# A nanobody interface on a VRR-NUC domain

The target is a VRR-NUC domain-containing protein from Eubacteriales, possibly represented here by a single domain. Its site comprises a helix, an adjoining loop and a nearby strand. Every structure and outcome below is computed, and none is measured.

Target sequence: MKGEDLEQATVIQWCNLQSCKYEELKWIFHCPNESKRSPKYGAKLKKLGMRAGVPDILLLAPKGKYLGLAIEMKYGKNKCTIEQAKWLDWLYKQGYMCKVCWSADDAIAVIKEYLGIK

Starting nanobody: EVQLVESGGGLVQPGGSLRLSCAASGRISSIYFMGWYRQAPGKGRELVAGINSKTDITGYADSVKGRFTISRDNAKNTLYLQMNSLRPEDTAVYYCAFSESGDFFGPVDSVDYWGQGTLVTVSS

The predicted pose of the binder on its target:
Amino acid sequence: MKGEDLEQATVIQWCNLQSCKYEELKWIFHCPNESKRSPKYGAKLKKLGMRAGVPDILLLAPKGKYLGLAIEMKYGKNKCTIEQAKWLDWLYKQGYMCKVCWSADDAIAVIKEYLGIK
Amino acid sequence: EVQLVESGGGLVQPGGSLRLSCAASGRISSIYFMGWYRQAPGKGRELVAGINSKTDITGYADSVKGRFTISRDNAKNTLYLQMNSLRPEDTAVYYCAFSESGDFFGPVDSVDYWGQGTLVTVSS
Repeated sequence: MKGEDLEQATVIQWCNLQSCKYEELKWIFHCPNESKRSPKYGAKLKKLGMRAGVPDILLLAPKGKYLGLAIEMKYGKNKCTIEQAKWLDWLYKQGYMCKVCWSADDAIAVIKEYLGIK
Repeated sequence: EVQLVESGGGLVQPGGSLRLSCAASGRISSIYFMGWYRQAPGKGRELVAGINSKTDITGYADSVKGRFTISRDNAKNTLYLQMNSLRPEDTAVYYCAFSESGDFFGPVDSVDYWGQGTLVTVSS
């Protein structure tokens, strides 16, 4: 496990370790939308509602003025695809806090800000 | 209204770099989307990179991701496209595009303001 996946896994591990103290952290999740698969299986997943570009980390719990939190994880000089940016823009217009983060530390800081954790 | 003037195009060898600039003037406070499109000979215009003016979130076409960087300078009302590791297939007229609509990365006809275009030629 390396790069972006390692940073994302670090965020999730932190959430799990802190979830006994902060209940909302139990409900952060990742919606898988990337994998190598046969064209037939990929077509099935699209029929079941899989969408390209869904943000990597989601929390569907309202806080303050926000309806939820969406984080796109990146590493190094990687940038968002148009599909990823469309998802973040749409969620932003719906009232979500939306961030792009290039490290586990950045993403954890965003989650702390969202939940009011010191 | 908004006027857009591109500059920075030119002839460059494969692997080279160019920086495109788009100077914006007029009433830009209502602009929601700013982006760069390109049109190769005989092709339609395609979105290369865009930035949401409210959130600064950026998005890139897969063909340029990792090589191109969109940015802006609000004090100068200027949009930039830094193009690195240029390839012959990047040869196109590049257009600056602004939109007042909330339709982030919308179709070409959702763009409200276009620049005149600047030619980028990548050839040895």

Numbering is sequential along each chain, without an antibody scheme. All mutations are in the binder, and each variant is compared with the parent, the best design so far.

## The loop-helix junction and the interface margins

G59S alters CDR2, where Gly59 grazes target Cys80, Thr81, Ile82 and Ala85. In a word, the prediction is worse, and by a wide margin. The variant cannot be placed reliably on the target, perhaps because even serine crowds this junction.

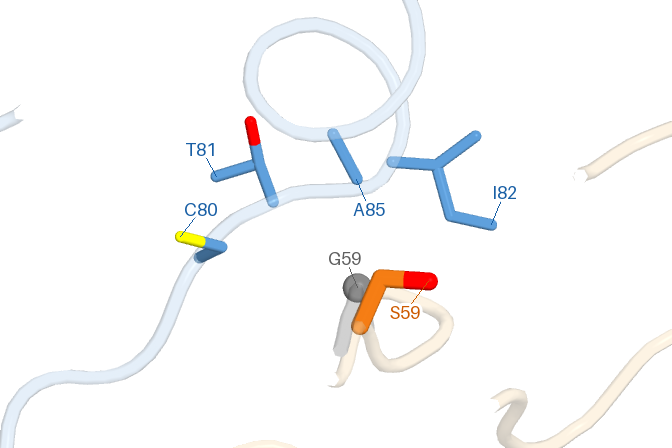
G59S beside target Cys80, Thr81, Ile82 and Ala85, with the old side chain gray, the new one orange and target residues blue. Each close-up shows one of several predicted models, with close polar atoms joined by dashes; some don't hold up in repeat predictions, and the text doesn't count them.

P107D replaces a CDR3 proline that makes no lasting target contact. The model suggests that it enhances recognition, and this variant becomes the parent. Asp107 also stays clear of the target, so any benefit is probably indirect, perhaps through loop shape or charge.

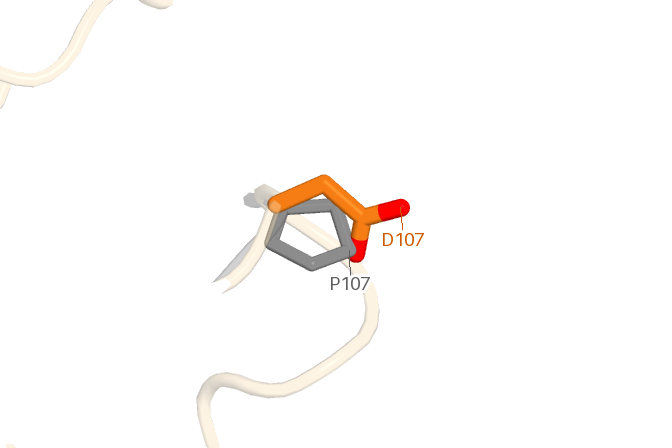
P107D, with no target residue close enough to draw.

S30G removes a CDR1 side chain that likewise lies outside the interface. With this mutation, predicted affinity holds about steady, and the parent is retained. Gly30 makes no persistent contact either, suggesting that the serine contributes little.

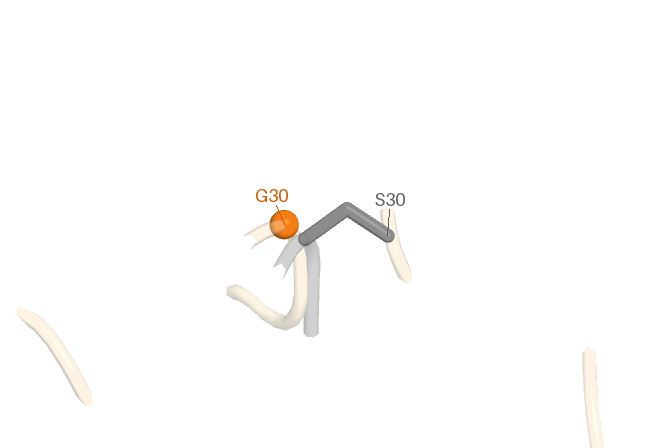
S30G, with no target residue within drawing range.

G59E puts an acid in place of the glycine that skirts target Cys80 to Ile82 and Ala85. The result is a probable severe impairment. No dependable binding arrangement emerges, consistent with a shortage of room.

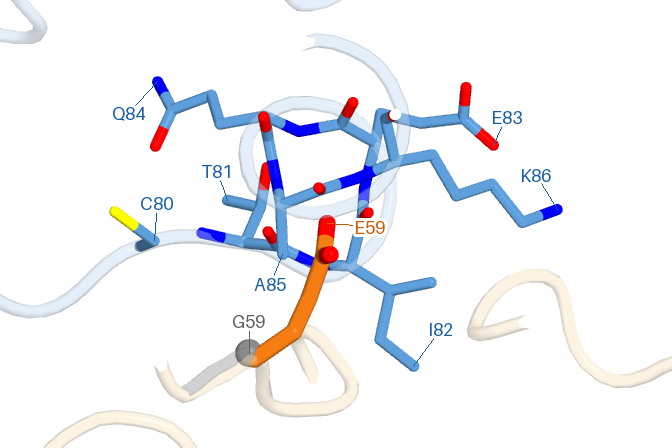
G59E laid onto the parent's pose, near target Cys80 through Lys86.

## The helix face and neighbouring strand

Y32K replaces a CDR1 tyrosine that hydrogen-bonds to target Asp89 and rests against Asp89 and Lys93. The computed verdict is worse. Although lysine could in principle pair with aspartate, Lys32 forms no stable contact, suggesting that the ring's shape and hydroxyl matter more than opposite charge.

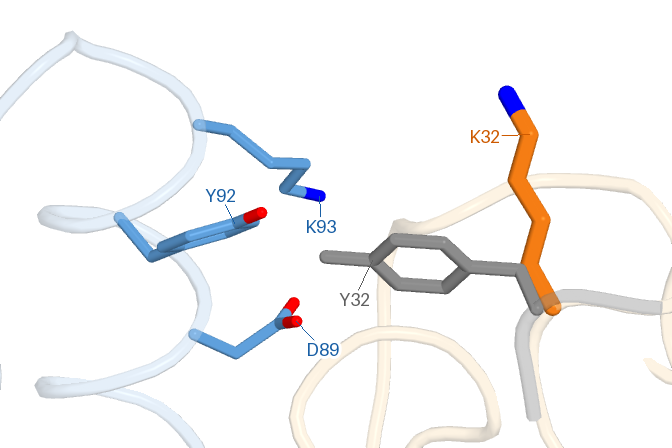
Y32K near target Asp89, Tyr92 and Lys93.

G102F+F105S alters two CDR3 residues: Gly102, whose backbone hydrogen-bonds to target Lys93, and Phe105, which covers Ala85 and Lys86. Modelling indicates that the pair hinders recognition. Phe102 lies against Asp89 and Lys93 without that bond, Ser105 only brushes Lys86, and binder Phe104 gains contact with Lys86. The relocated ring apparently fails to compensate, though the mutations' effects cannot be separated.

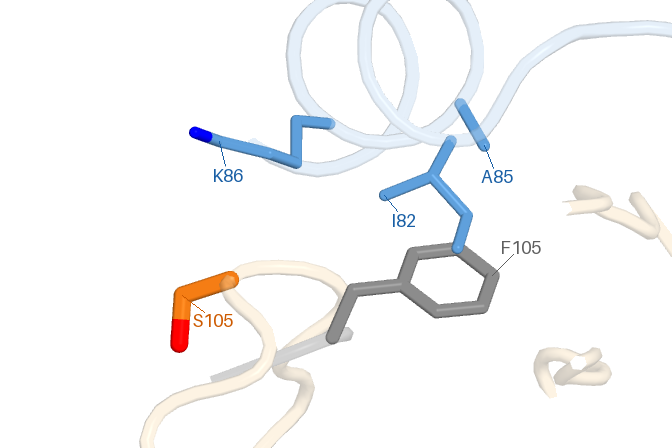
The F105S mutation near target Ile82, Ala85 and Lys86.

I57Y enlarges a CDR2 isoleucine nestled against target Leu88 and Val100. Predicted affinity falls sharply, and no credible complex is obtained. This hydrophobic patch between helix and strand probably suits a compact aliphatic group better than a long, polar-tipped ring.

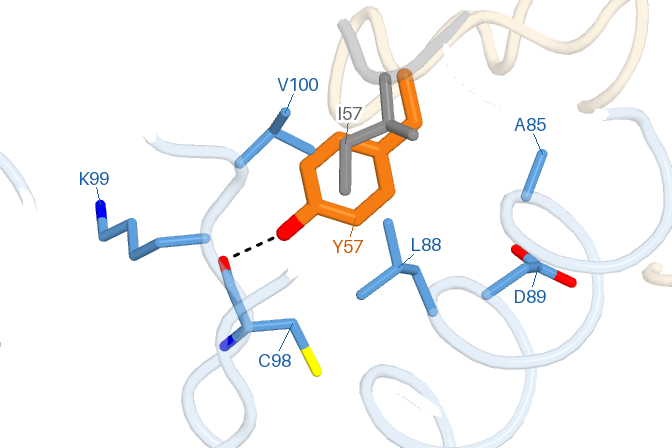
I57Y among target Ala85, Leu88, Asp89, Cys98, Lys99 and Val100.

T55E+G59Q changes Thr55, which leans on target Tyr92, and Gly59, which lightly meets the loop-helix junction. A major impairment is probable, with the binder's position left uncertain. Given the earlier Gly59 variants, glutamine could account for this alone, so little can be concluded about Glu55.

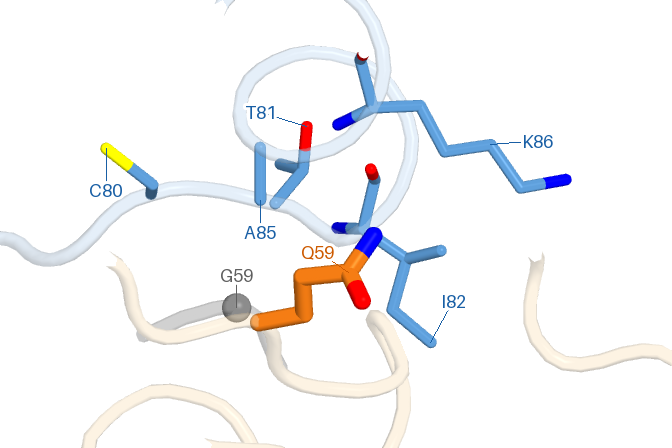
The G59Q mutation laid onto the parent's pose, near target Cys80, Thr81, Ile82, Ala85 and Lys86.

F104W expands a CDR3 ring lying against target Asp89. The prediction is best summed up as neutral, and the parent stays. Trp104 contacts Ala85 instead, apparently trading one patch of helix for another.

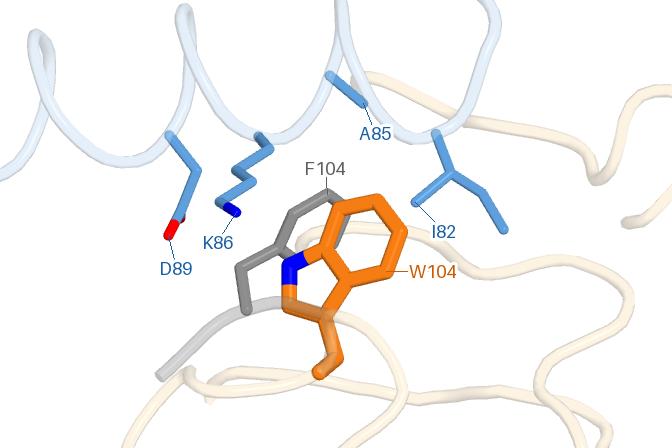
F104W near target Ile82, Ala85, Lys86 and Asp89.

G102A adds a methyl group where the binder's backbone hydrogen-bonds to target Lys93. The model points to poorer recognition. The bond survives, so the contacts offer no explanation. The loop may need glycine's conformational freedom, which would also fit the result with Phe102.

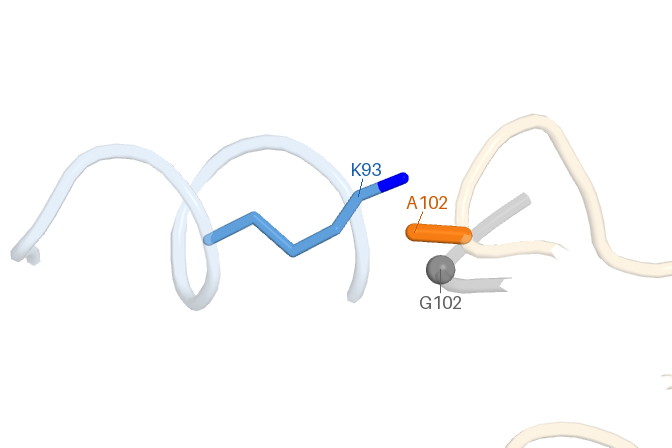
G102A beside target Lys93.

G59K introduces a positive charge at the glycine skimming target Cys80 to Ile82 and Ala85. Expected affinity drops steeply, again without a reliable complex. Small polar, acidic and basic replacements all behave alike, implicating space or backbone geometry rather than charge.

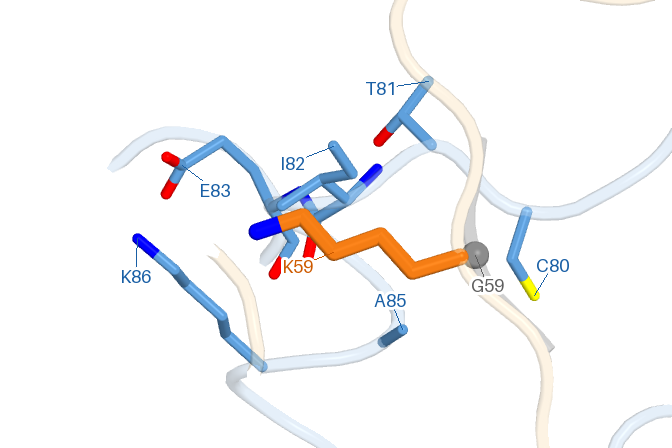
G59K laid onto the parent's pose, near target Cys80 to Glu83, Ala85 and Lys86.

## The CDR loops around target Asp89 and Lys93

D103G+D109E changes CDR3 Asp103, in marginal contact with target Lys93, and Asp109, which has no regular target partner. This is a probable improvement, and the variant becomes the parent. Gly103 takes over from Gly102 in hydrogen-bonding to Lys93 through its backbone, while Glu109 remains unengaged. Binder Phe104 now meets Trp90 and Lys93, and the Phe105 backbone bonds to Asp89. Glycine plausibly lets the loop reseat, although neither mutation is tested alone.

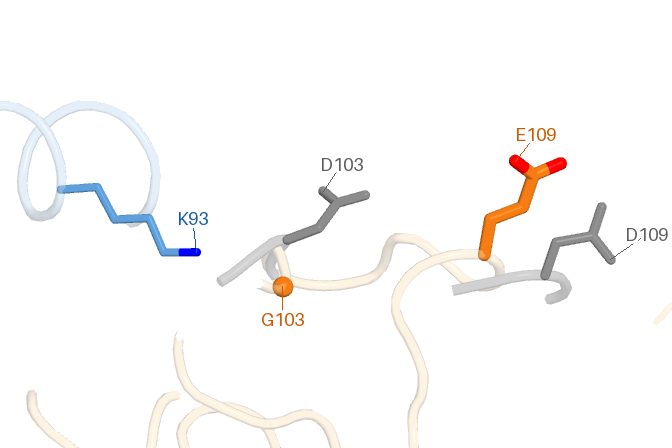
D103G+D109E, shown with target Lys93.

F33Y+G103D adds a hydroxyl to Phe33, which does not engage the target, and replaces the glycine bonded to target Lys93. The predicted outcome is much worse. Tyr33 lies against Asp89 and hydrogen-bonds to it and Lys93, but Asp103 scarcely reaches Lys93. Binder Tyr32 no longer rests on Asp89, and Phe104 leaves Trp90 and Lys93. The new bonds seem not to repay the lost packing, whichever mutation is responsible.

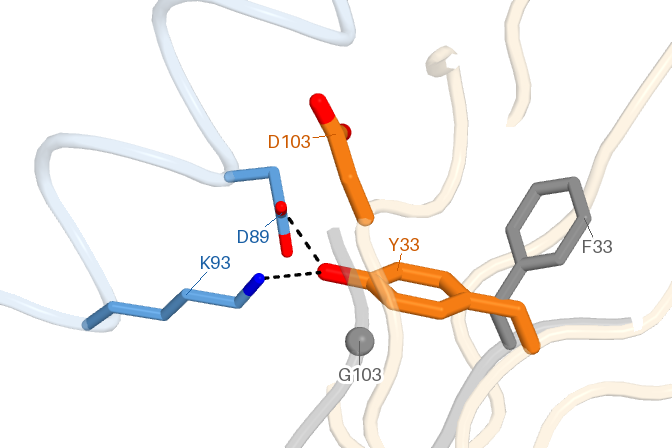
F33Y+G103D near target Asp89 and Lys93.

S101Y+F104V replaces Ser101, at the edge of target Lys93, and Phe104, which lies against Trp90 and Lys93. According to the model, recognition suffers. Tyr101 settles against Lys93, but Val104 loses touch with the target and the Phe105 backbone bond to Asp89 disappears. Valine may be too short to replace the ring, though tyrosine could share responsibility.

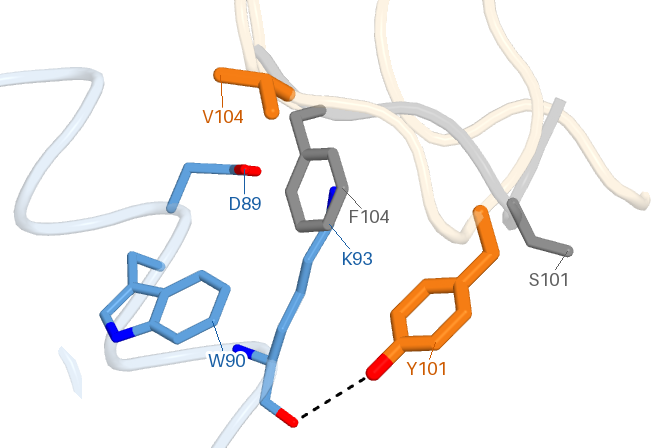
S101Y+F104V near target Asp89, Trp90 and Lys93.

G103E alone replaces the glycine whose backbone bonds to target Lys93. Through this mutation, predicted affinity falls. Glu103 only grazes Lys93, and the backbone bond reverts to Gly102. Binder Phe104 loses Trp90 and Lys93, and Tyr32 loses Tyr92. This echoes the Asp103 variant and supports the inference that glycine permits a better loop fit than either acid.

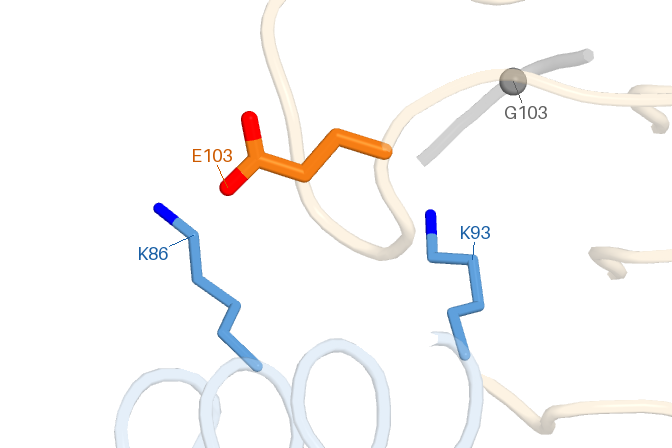
G103E near target Lys86 and Lys93, with the parent laid onto the variant's pose.

Y32Q replaces the tyrosine that hydrogen-bonds to target Asp89 and now lies against Asp89, Tyr92 and Lys93. Impairment is probable. Gln32 holds none of these contacts, so hydrogen-bonding capacity without the ring appears insufficient.

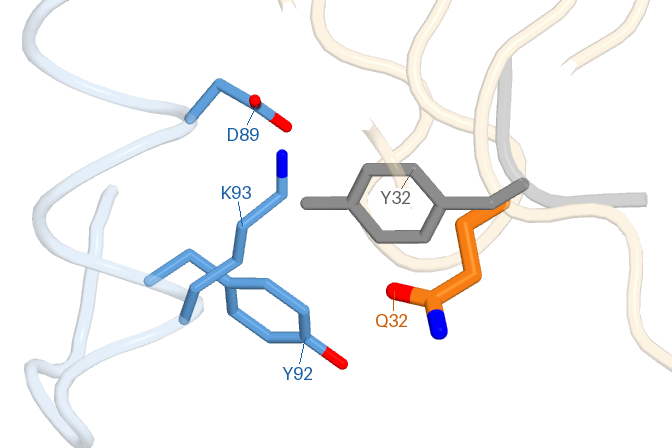
Y32Q near target Asp89, Tyr92 and Lys93.

N52Y alters a CDR2 asparagine that also hydrogen-bonds to target Asp89. In short, the prediction is far worse. The model finds no convincing placement, perhaps because tyrosine is too bulky for the space in which the small amide meets Asp89.

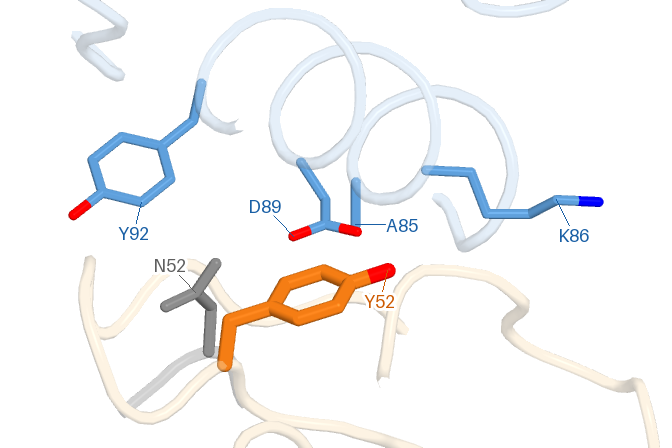
N52Y near target Ala85, Lys86, Asp89 and Tyr92.

Y32L+K54Q changes Tyr32, bonded to target Asp89 and adjoining Tyr92 and Lys93, together with Lys54, which rests on Tyr92. The model suggests weaker recognition. Gln54 keeps its contact, whereas Leu32 disengages. Binder Gly103 loses its bond to Lys93, and Phe104 slides from Trp90 and Lys93 to Ala85, Lys86 and Asp89. The earlier Tyr32 variants make leucine the likelier cause, although K54Q is not isolated.

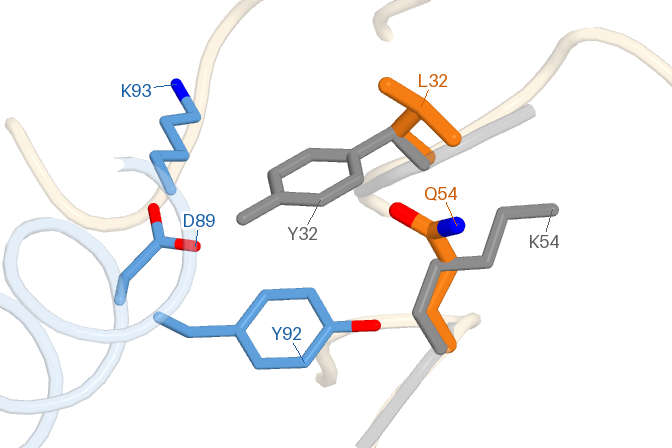
Y32L+K54Q near target Asp89, Tyr92 and Lys93.

## What the target asks of a binder

The best design carries D103G+P107D+D109E. It is predicted to bind far better than the starting nanobody, with moderate confidence in the modelled interface.

Final sequence: EVQLVESGGGLVQPGGSLRLSCAASGRISSIYFMGWYRQAPGKGRELVAGINSKTDITGYADSVKGRFTISRDNAKNTLYLQMNSLRPEDTAVYYCAFSESGGFFGDVESVDYWGQGTLVTVSS

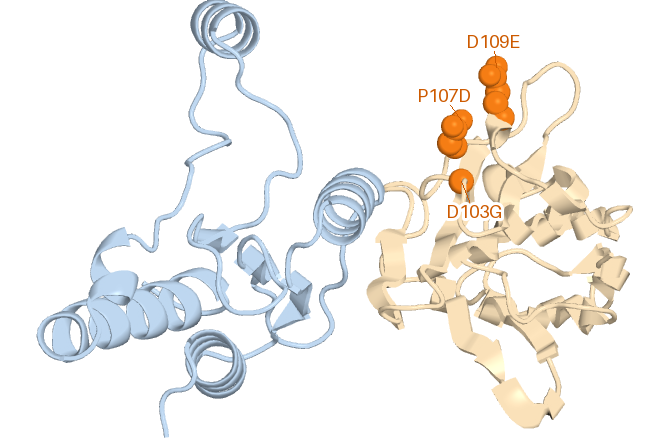
The final complex, with the target pale blue, the binder pale orange and side chains that differ from the start as orange spheres.

The predictions favor a binder organized around target Asp89, which hydrogen-bonds with binder Tyr32, Asn52 and the Phe105 backbone. Position 32 appears to need tyrosine's ring and hydroxyl, and position 52 a small polar group. Aromatic residues suit CDR3, with Phe104 against target Trp90 and Lys93, and Phe105 against Ala85 and Asp89. Compact, hydrophobic Ile57 fits target Leu88, Cys98 and Val100, while binder Lys54 and Thr55 flank Tyr92.

The framework contributes through Leu47 against target Ile82, Tyr60 pairing its backbone with Cys80 and Ile82, and Lys65 bonding to the Lys79 backbone, despite the like charge of nearby target Lys74. These binder positions remain untested.

The predictions also favor glycine at binder positions 59, 102 and 103, and aspartate over proline at 107. They argue against any side chain at 59, bulky rings at 52 or 57, replacing Tyr32, and placing an acid at 103 merely because target Lys93 is close.